# Side-chain changes in a minibinder against a Geminocystaceae ferric uptake regulator

The binder covers an exposed β-strand edge and the hydrophobic face of an adjoining helix on its target, a Fur-family ferric uptake regulator from Geminocystaceae. Its first strand pairs with that edge, its helix lies against the target helix, and its second strand reaches a separate helical patch. All structures here are predicted, and the binding outcomes are computed from them rather than measured.

Target sequence: MLIKLTKNQQKILQILKSINQEITAQELYIKLRESKLKIGLATVYRTLNTLHLKGFVQERNSLNGESLYSLISDNHHHTHHFNCINCGESFLLKQKLCPVDDMFNQWCSSQNFKLYYHTLEFFGICEACQEKEFS

Starting binder sequence: QPPIEIGGLNVKIFLLPDGRAILRRRALVDIEVLEVQVEARSAREALEEGLEEMARVLHRWAAAQ

Predicted complex (target, then binder):
């Protein structure tokens, strides 16, 4: 895929790659100022939206309603989480989601969709909290 | 026909104590957000039904463009 990136897009992607974790647009704005790049906050939002639509960046909403952004990579596109509603712990699910990934791929093929990325989050009660119920 | 391009598909599955599941799904197409919600007897069934409903919503959106 041939991609022509603006200076702002390149810098934002560099920062996202170095952080290797989820970040808000406000946090990214602060890091850009620390790098002496004079970009307004509105420009950061627009640039993130463009990168999101082009498949470079994924977006997830946090519990407080803020969007969290992270880099989409070729080998690790899918980050799946289990969130315990009792203890609040978040567990990263390992790569054993082949049936779900196959389901998404088959769905896209059958419906003639091109999907750039997906997120999958589970909400429930974790094993530790269930075991406490025995006590 | 050209494919419908989906920027991102955010899926949340709420696991109920009796084994049922509620799925919320948000798809970003162009500048719009399309949402569906389904309730089913299991997480697998919620995924299957949610994908079917999202496909209907996406095709309706595309036909209106």
């Amino acid at each position: 895929m041939l991609i022509k990136l603006t200076k702002n897009q390149q810098k934002i992607l560099q920062i996202l790659k170095s952080i290797n974790q989820e970040i808000t647009a406000q946090e990214l704005y602060i890091k850009l100022r620390e790098s002496k790049l004079k970009i307004g906050l509105a420009t950061v939002y627009r640039t993130l939206n463009t990168l999101h639509l082009k498949g470079f960046v994924q977006e997830r909403n946090s519990l407080n309603g803020e969007s969290l952004y992270s880099l989409i990579s070729d080998n690790h596109h899918h980050t799946h989480h289990f969130n315990c509603i009792n203890c609040g712990e978040s567990f990263l699910l390992k790569q054993k989601l082949c049936p779900v990934d196959d389901m998404f791929n088959q769905w896209c093929s059958s419906q003639n969709f091109k999907l750039y990325y997906h997120t999958l989050e589970f909400f429930g009660i974790c094993e530790a909290c269930q075991e406490k119920e025995f006590s | 026909q050209p494919p419908i391009e989906i920027g991102g598909l955010n899926v949340k599955i709420f696991l109920l104590p009796d084994g049922r599941a509620i799925l919320r799904r948000r798809a970003l197409v162009d500048i719009e957000v399309l949402e569906v919600q389904v309730e089913a007897r299991s997480a697998r069934e919620a995924l299957e039904e949610g994908l079917e409903e999202m496909a209907r919503v996406l095709h309706r959106w595309a036909a209106a463009q």

Each candidate is made from the parent, the best design so far, and compared with it. Changes always refer to the 65-residue binder, so higher residue numbers belong to the target.

## I6A, L47Y and E52H

Binder Ile6 rests against target Trp107, Phe113 and Leu115, Leu47 meets Phe104, and binder Glu52 grazes Trp107. Set against the parent, the candidate is far inferior in predicted binding and is dropped. No reliable pose emerges. Shortening Ile6 may leave a hydrophobic cavity, although the other changes could also contribute.

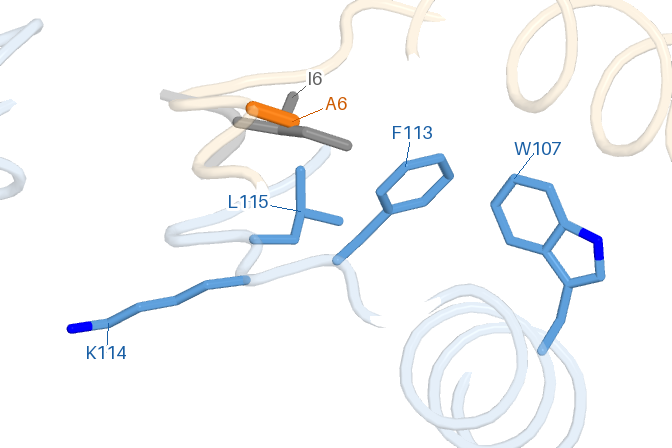
I6A beside target Trp107, Phe113 and Leu115, with the old side chain gray, the new one orange and target residues blue. Each close-up shows one of several predicted models, with close polar atoms joined by dashes; only those that persist from model to model count as bonds in the text.

## P3L, L9H and L58V

Binder Pro3 lies along target Asn112 to Lys114, while Leu9 touches Trp107 and Leu115, and Leu58 touches Trp107 and Phe113. With these changes, the modelled hold on the target loosens sharply, and the parent stays. The binder cannot be placed with confidence, perhaps because a polar histidine and a shorter valine disturb the packing around Trp107.

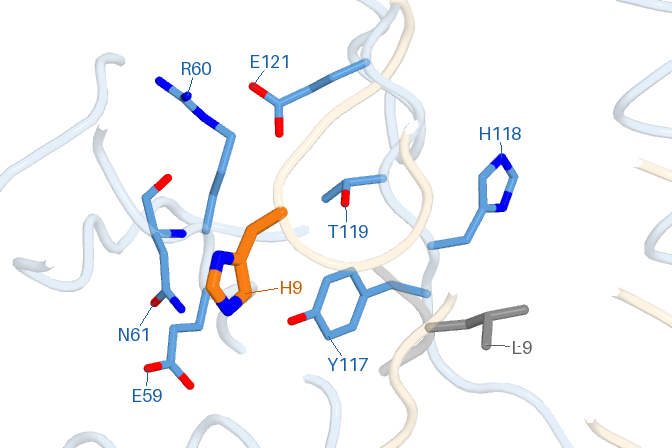
L9H, laid onto the parent's pose, near target Tyr117, His118 and Thr119.

## L47S and L58K

Binder Leu47 contacts target Phe104, and Leu58 contacts Trp107 and Phe113. Carrying both changes, the binder is severely impaired in predicted binding and is set aside. Its position is unresolved. The helix trades two leucines for a hydroxyl and a charge, which probably suit this aromatic surface poorly.

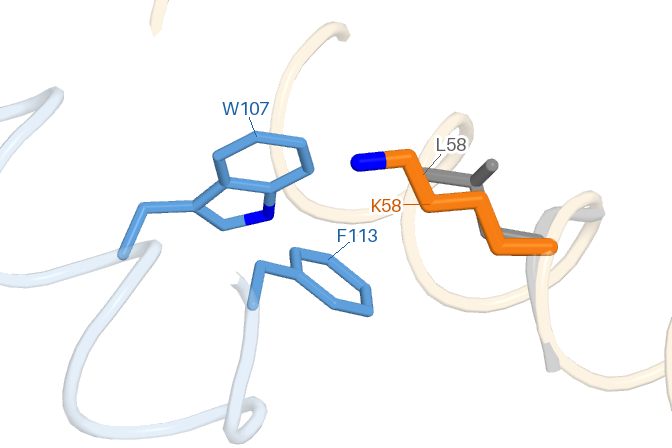
L58K, laid onto the parent's pose, with target Trp107 and Phe113.

## I4Q and K12G

Binder Ile4 pairs with the target backbone at Asn112 and Lys114 and leans on Phe113, while Lys12 lies across Glu121 and Phe123. The candidate shows much poorer predicted binding and is not kept. No dependable complex is obtained. Glutamine may weaken the nonpolar contact, and flexible glycine may destabilize the pairing strand.

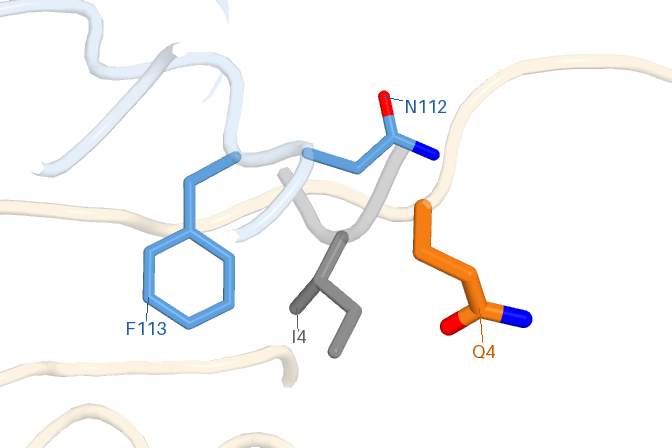
I4Q, superposed on the parent, with target Asn112 and Phe113.

## G8F and V11T

Binder Gly8 only skims target His52, Leu115 and Tyr117. Val11 pairs with Thr119 and Glu121 and touches Leu120. Following these changes, the complex is predicted to be more stable, and the candidate becomes the parent.

Phe8 settles against target His52 and Tyr117, Thr11 retains the valine's contacts, and binder Leu47 shifts from Phe104 to Met103. Either the added aromatic packing or threonine, a polar residue with the same strand-favoring β-branch as valine, could account for the gain.

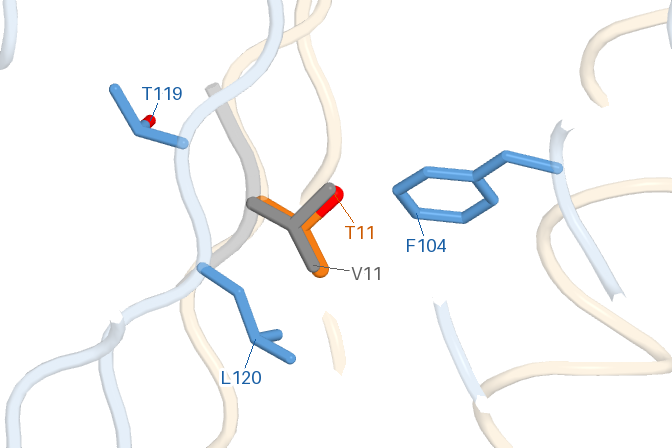
V11T with target Phe104, Thr119 and Leu120.

## F8D and E48A

Binder Phe8 contacts target His52 and Tyr117, and Glu48, on the binder helix, touches Met103. Compared with the parent, the candidate's computed binding is far inferior, and it is discarded. No trustworthy pose results. Aspartate is a poor strand former and may be costly to bury here, but its effect is not separated from that of E48A.

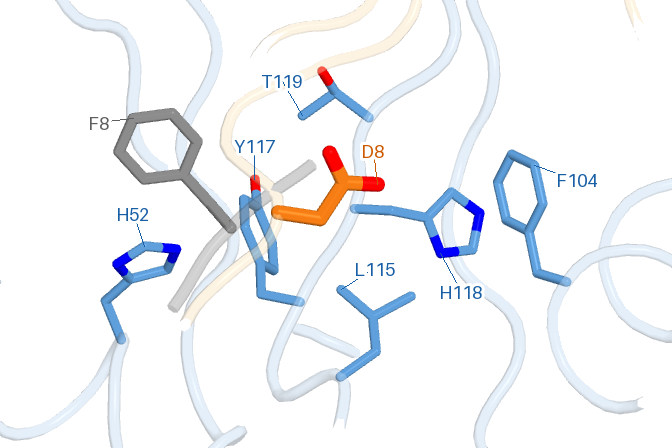
F8D, laid onto the parent's pose, near target His52, Leu115 and Tyr117.

## L9H and L58F

Binder Leu9 and Leu58 both contact target Trp107, and also reach Leu115 and Phe113, respectively. With this pair of changes, the predicted hold loosens greatly, so the parent stands. The binder has no well-defined placement. Rigid rings may fit badly in space that accommodates leucines.

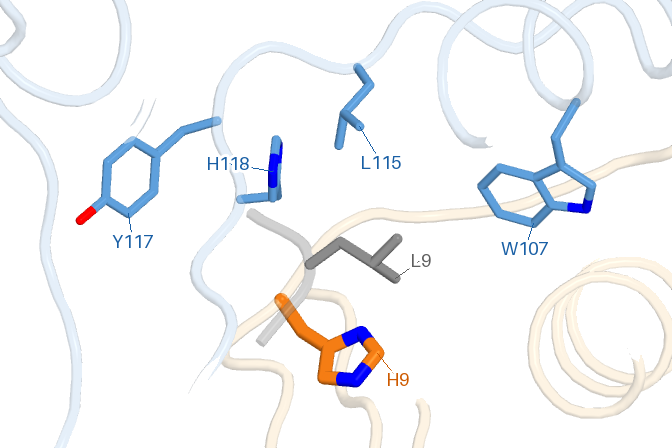
L9H, superposed on the parent, with target Trp107, Leu115, Tyr117 and His118.

## L9Y and H59L

Binder Leu9 sits against target Trp107 and Leu115, while binder His59 hydrogen-bonds to Gln111 and touches Phe113. Carrying these changes, the binder is heavily impaired in modelled binding and is rejected. Its pose is uncertain. Tyrosine may crowd the interface, and leucine cannot supply the histidine's side-chain hydrogen bond.

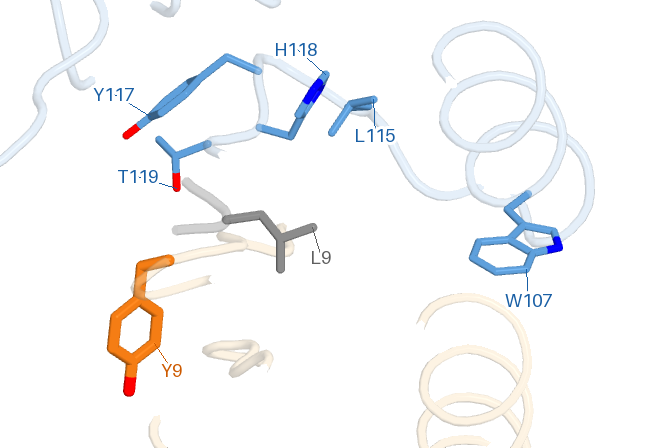
L9Y among target Trp107, Leu115, Tyr117 and His118.

## T11S and H59I

Binder Thr11 pairs with the target strand and touches Leu120, and binder His59 engages Gln111 and Phe113. The candidate shows far poorer computed binding, leaving the parent in place. No convincing pose is found. Loss of the β-branch at position 11 and loss of the hydrogen bond to Gln111 are both plausible causes.

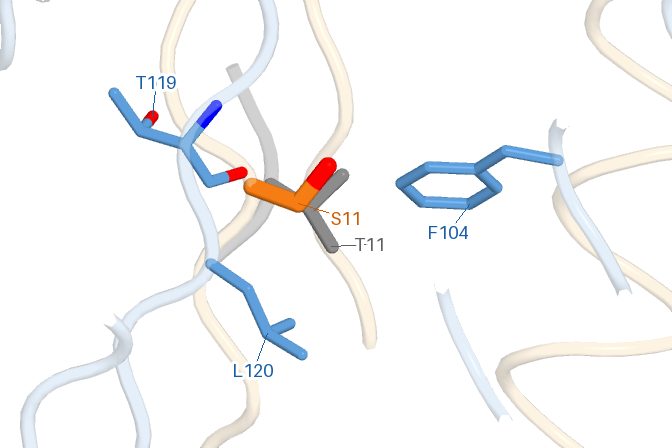
T11S, laid onto the parent's pose, with target Phe104, Thr119 and Leu120.

## G7W and K12I

Binder Gly7 makes only glancing contact with target His52, Leu53, Tyr116 and Tyr117, and Lys12 rests on Phe123. Following these changes, the modelled complex is about equally stable, and the parent is retained.

Trp7 lies against Tyr116 and forms a backbone hydrogen bond with Tyr117, Ile12 still meets Phe123, and binder Phe8 reaches Thr119. The contacts do not explain why these additions bring no benefit.

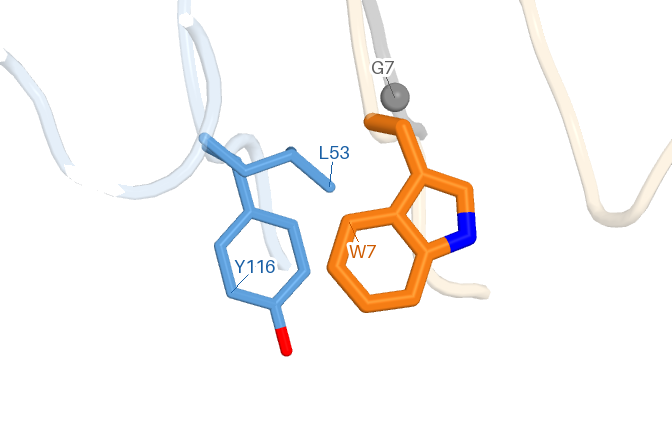
G7W with target Leu53 and Tyr116.

## N10H, L51M and H59R

Binder Asn10 hydrogen-bonds to target Thr119, Leu51 contacts Met103, Phe104 and Trp107, and binder His59 meets Gln111 and Phe113. Set against the parent, the candidate is essentially indistinguishable in predicted binding and is not adopted.

His10 keeps the hydrogen bond and adds packing against target His52, Tyr117 and Thr119. Met51 preserves the leucine's contacts, while Arg59 bonds to Gln111 but leaves Phe113. Binder Arg25 reaches Phe104 as Leu47 and Glu48 lose Met103, so gains and losses may cancel.

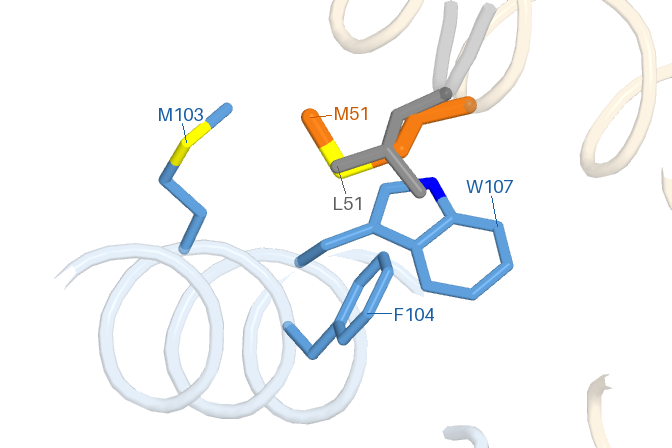
L51M with target Met103, Phe104 and Trp107.

## L9A, N10T and F14Y

Binder Leu9 touches target Trp107 and Leu115, Asn10 bonds to Thr119, and Phe14 lies on Phe123. With these changes, the predicted hold is about the same, and the parent remains.

Ala9 loses the side-chain packing but still pairs with Tyr117 and Thr119, Thr10 hardly reaches Thr119, and Tyr14 stays on Phe123. New contacts from binder Arg25 to Trp107 and Leu47 to Phe104 may compensate. Position 9 seems to accept a small residue more readily than a ring.

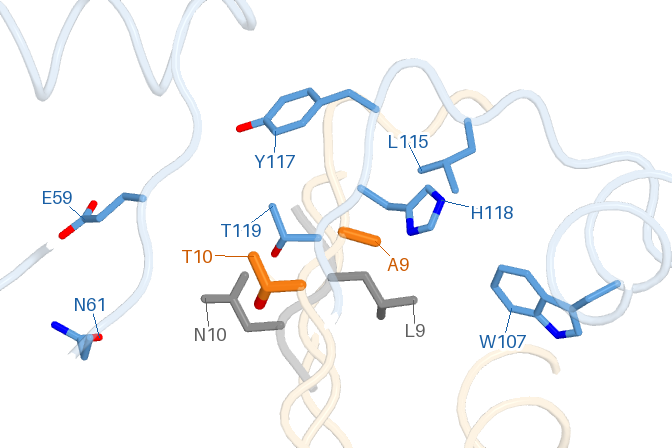
L9A and N10T near target Trp107, Leu115, Tyr117 and Thr119.

## I6M and F14A

Binder Ile6 nestles among target Trp107, Phe113 and Leu115, and Phe14 covers Phe123. Carrying both changes, the binder is roughly unchanged in computed binding and does not replace the parent. Met6 keeps the same partners, suggesting that another sizeable nonpolar chain can serve. Ala14 nearly loses Phe123, so that contact appears dispensable in this background.

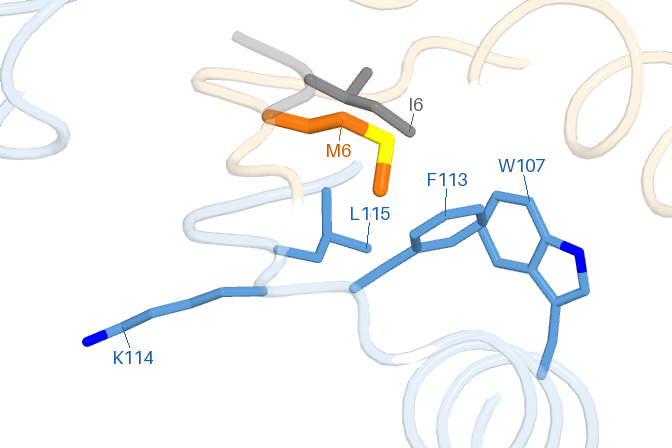
I6M with target Trp107, Phe113, Lys114 and Leu115.

## I4E, I13T and L47M

Binder Ile4 contacts target Phe113, Ile13 contacts Leu120 and Phe122, and Leu47 touches Met103. The candidate shows much poorer predicted binding and is dropped. No reliable arrangement of the chains emerges. Making both strand isoleucines polar probably weakens hydrophobic packing, though a contribution from L47M cannot be excluded.

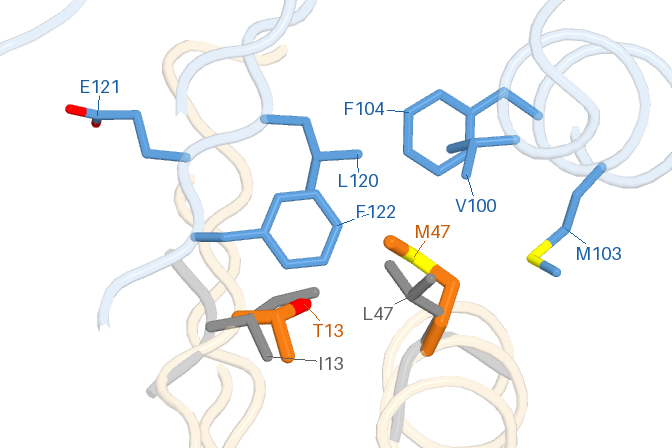
I13T and L47M, superposed on the parent, near target Met103, Phe104, Leu120 and Phe122.

## T11V and L15P

Binder Thr11 touches target Leu120, while Leu15 rests on Phe122 and pairs with the backbone of Phe123. Following these changes, the complex is predicted to be less stable, and the parent is kept.

Val11 reproduces the threonine's contacts. Pro15 touches Phe123 but loses both Phe122 and the backbone hydrogen bond. Proline lacks an amide hydrogen and likely frays the strand pairing, although the return to valine may also matter.

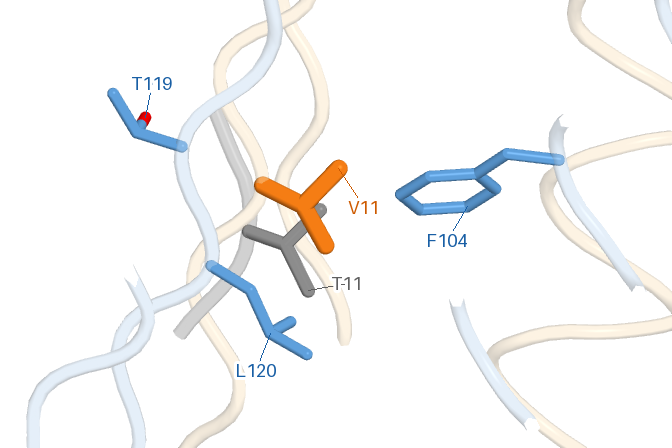
T11V with target Phe104, Thr119 and Leu120.

## Q1P, G7K and F8G

Binder Gln1 makes a backbone hydrogen bond to target Asn112, Gly7 has only marginal contacts, and Phe8 lies against target His52 and Tyr117. Set against the parent, the candidate is superior in predicted binding and takes its place.

Pro1 keeps the Asn112 bond, Lys7 lies along Tyr116 and hydrogen-bonds to it, and Gly8 merely brushes Tyr117. Binder Leu9 gains His118, and Asn10 and Lys12 bond to the target backbone at Glu59 and Asn61, respectively. The strand may seat better with this combination, which evidently does not need a ring at position 8.

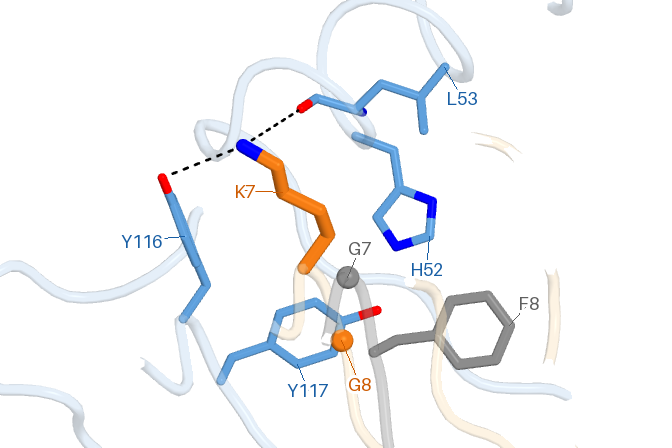
G7K and F8G with target His52, Leu53, Tyr116 and Tyr117.

## L28H and A64S

Leu28, on the binder's second strand, contacts target His52 and Leu53, whereas Ala64, on its helix, has no persistent target contact. With these changes, the modelled hold tightens, and both are carried forward.

His28 retains only target His52, Ser64 still lacks a steady partner, and binder Arg26 gains a hydrogen bond to target Asn61. An adjustment of the second strand may underlie the gain, but neither change is tested alone.

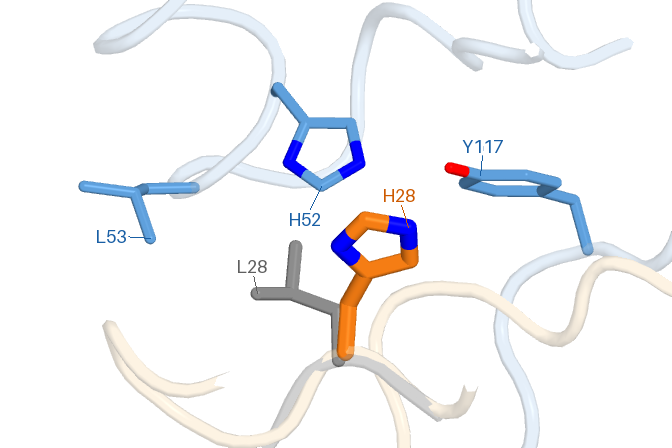
L28H with target His52, Leu53 and Tyr117.

## E5R and F14V

Binder Glu5 lies against target Lys114 and Tyr116, hydrogen-bonding to the latter, and Phe14 touches target Leu63 and Phe123. The candidate shows poorer predicted binding and is not retained.

Arg5 keeps the hydrogen bond but loses the packing, and Val14 scarcely reaches Phe123. Binder Lys7 gains backbone pairing with Tyr117, but the Lys12 salt bridge to Glu121 becomes a simple contact, and Arg26 loses target Asn61. A positive charge beside Lys114 and reduced coverage at position 14 may both contribute.

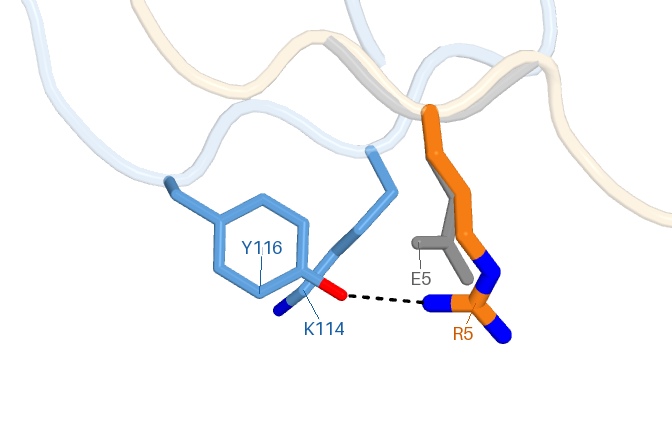
E5R with target Lys114 and Tyr116.

## The resulting design

The best design overall is the L28H and A64S candidate, which also carries Q1P, G7K and V11T, with position 8 back at glycine. Its interface is confidently modelled, and its predicted binding is far better than that of the starting design.

Final binder sequence: PPPIEIKGLNTKIFLLPDGRAILRRRAHVDIEVLEVQVEARSAREALEEGLEEMARVLHRWAASQ

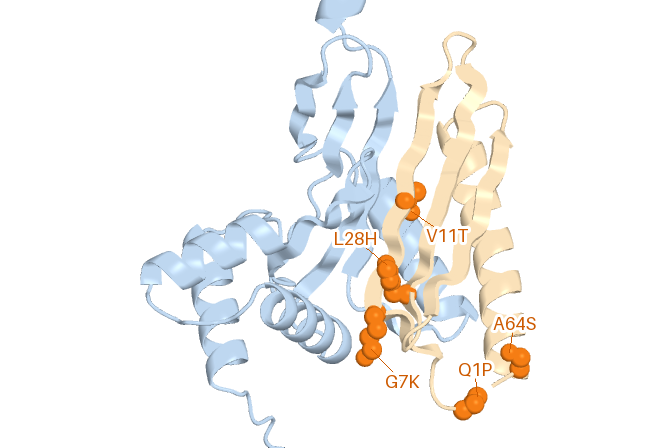
The whole final complex, with the target pale blue, the binder pale orange and side chains that differ from the start as orange spheres.

## What the target wants from a binder

The predictions favor a strand whose backbone pairs with target Asn112 through Phe123, using binder positions 4, 6, 9, 11, 13 and 15. They favor nonpolar side chains facing the target's hydrophobic residues: isoleucine at 4 and 13, isoleucine or methionine at 6, leucine or alanine at 9, and leucine at 15. Position 11 suits a β-branched residue, with threonine in the best designs.

On the binder helix, nonpolar residues at 47, 51, 54, 55 and 58 cover the target face around Met103, Trp107 and Phe113, and position 59 appears to need a hydrogen-bonding partner for Gln111. Around this core, the best model places polar binder residues Glu5, Lys7, Asn10, Lys12, Arg26 and His28 against the target.

The predictions disfavor polar or charged replacements at binder positions 4, 13, 47 and 58, alanine at 6, aspartate at 8, rings at 9, glycine at 12, proline at 15, aliphatic residues at 59 and charge reversal at 5. Each caution is an inference from changes made in combination.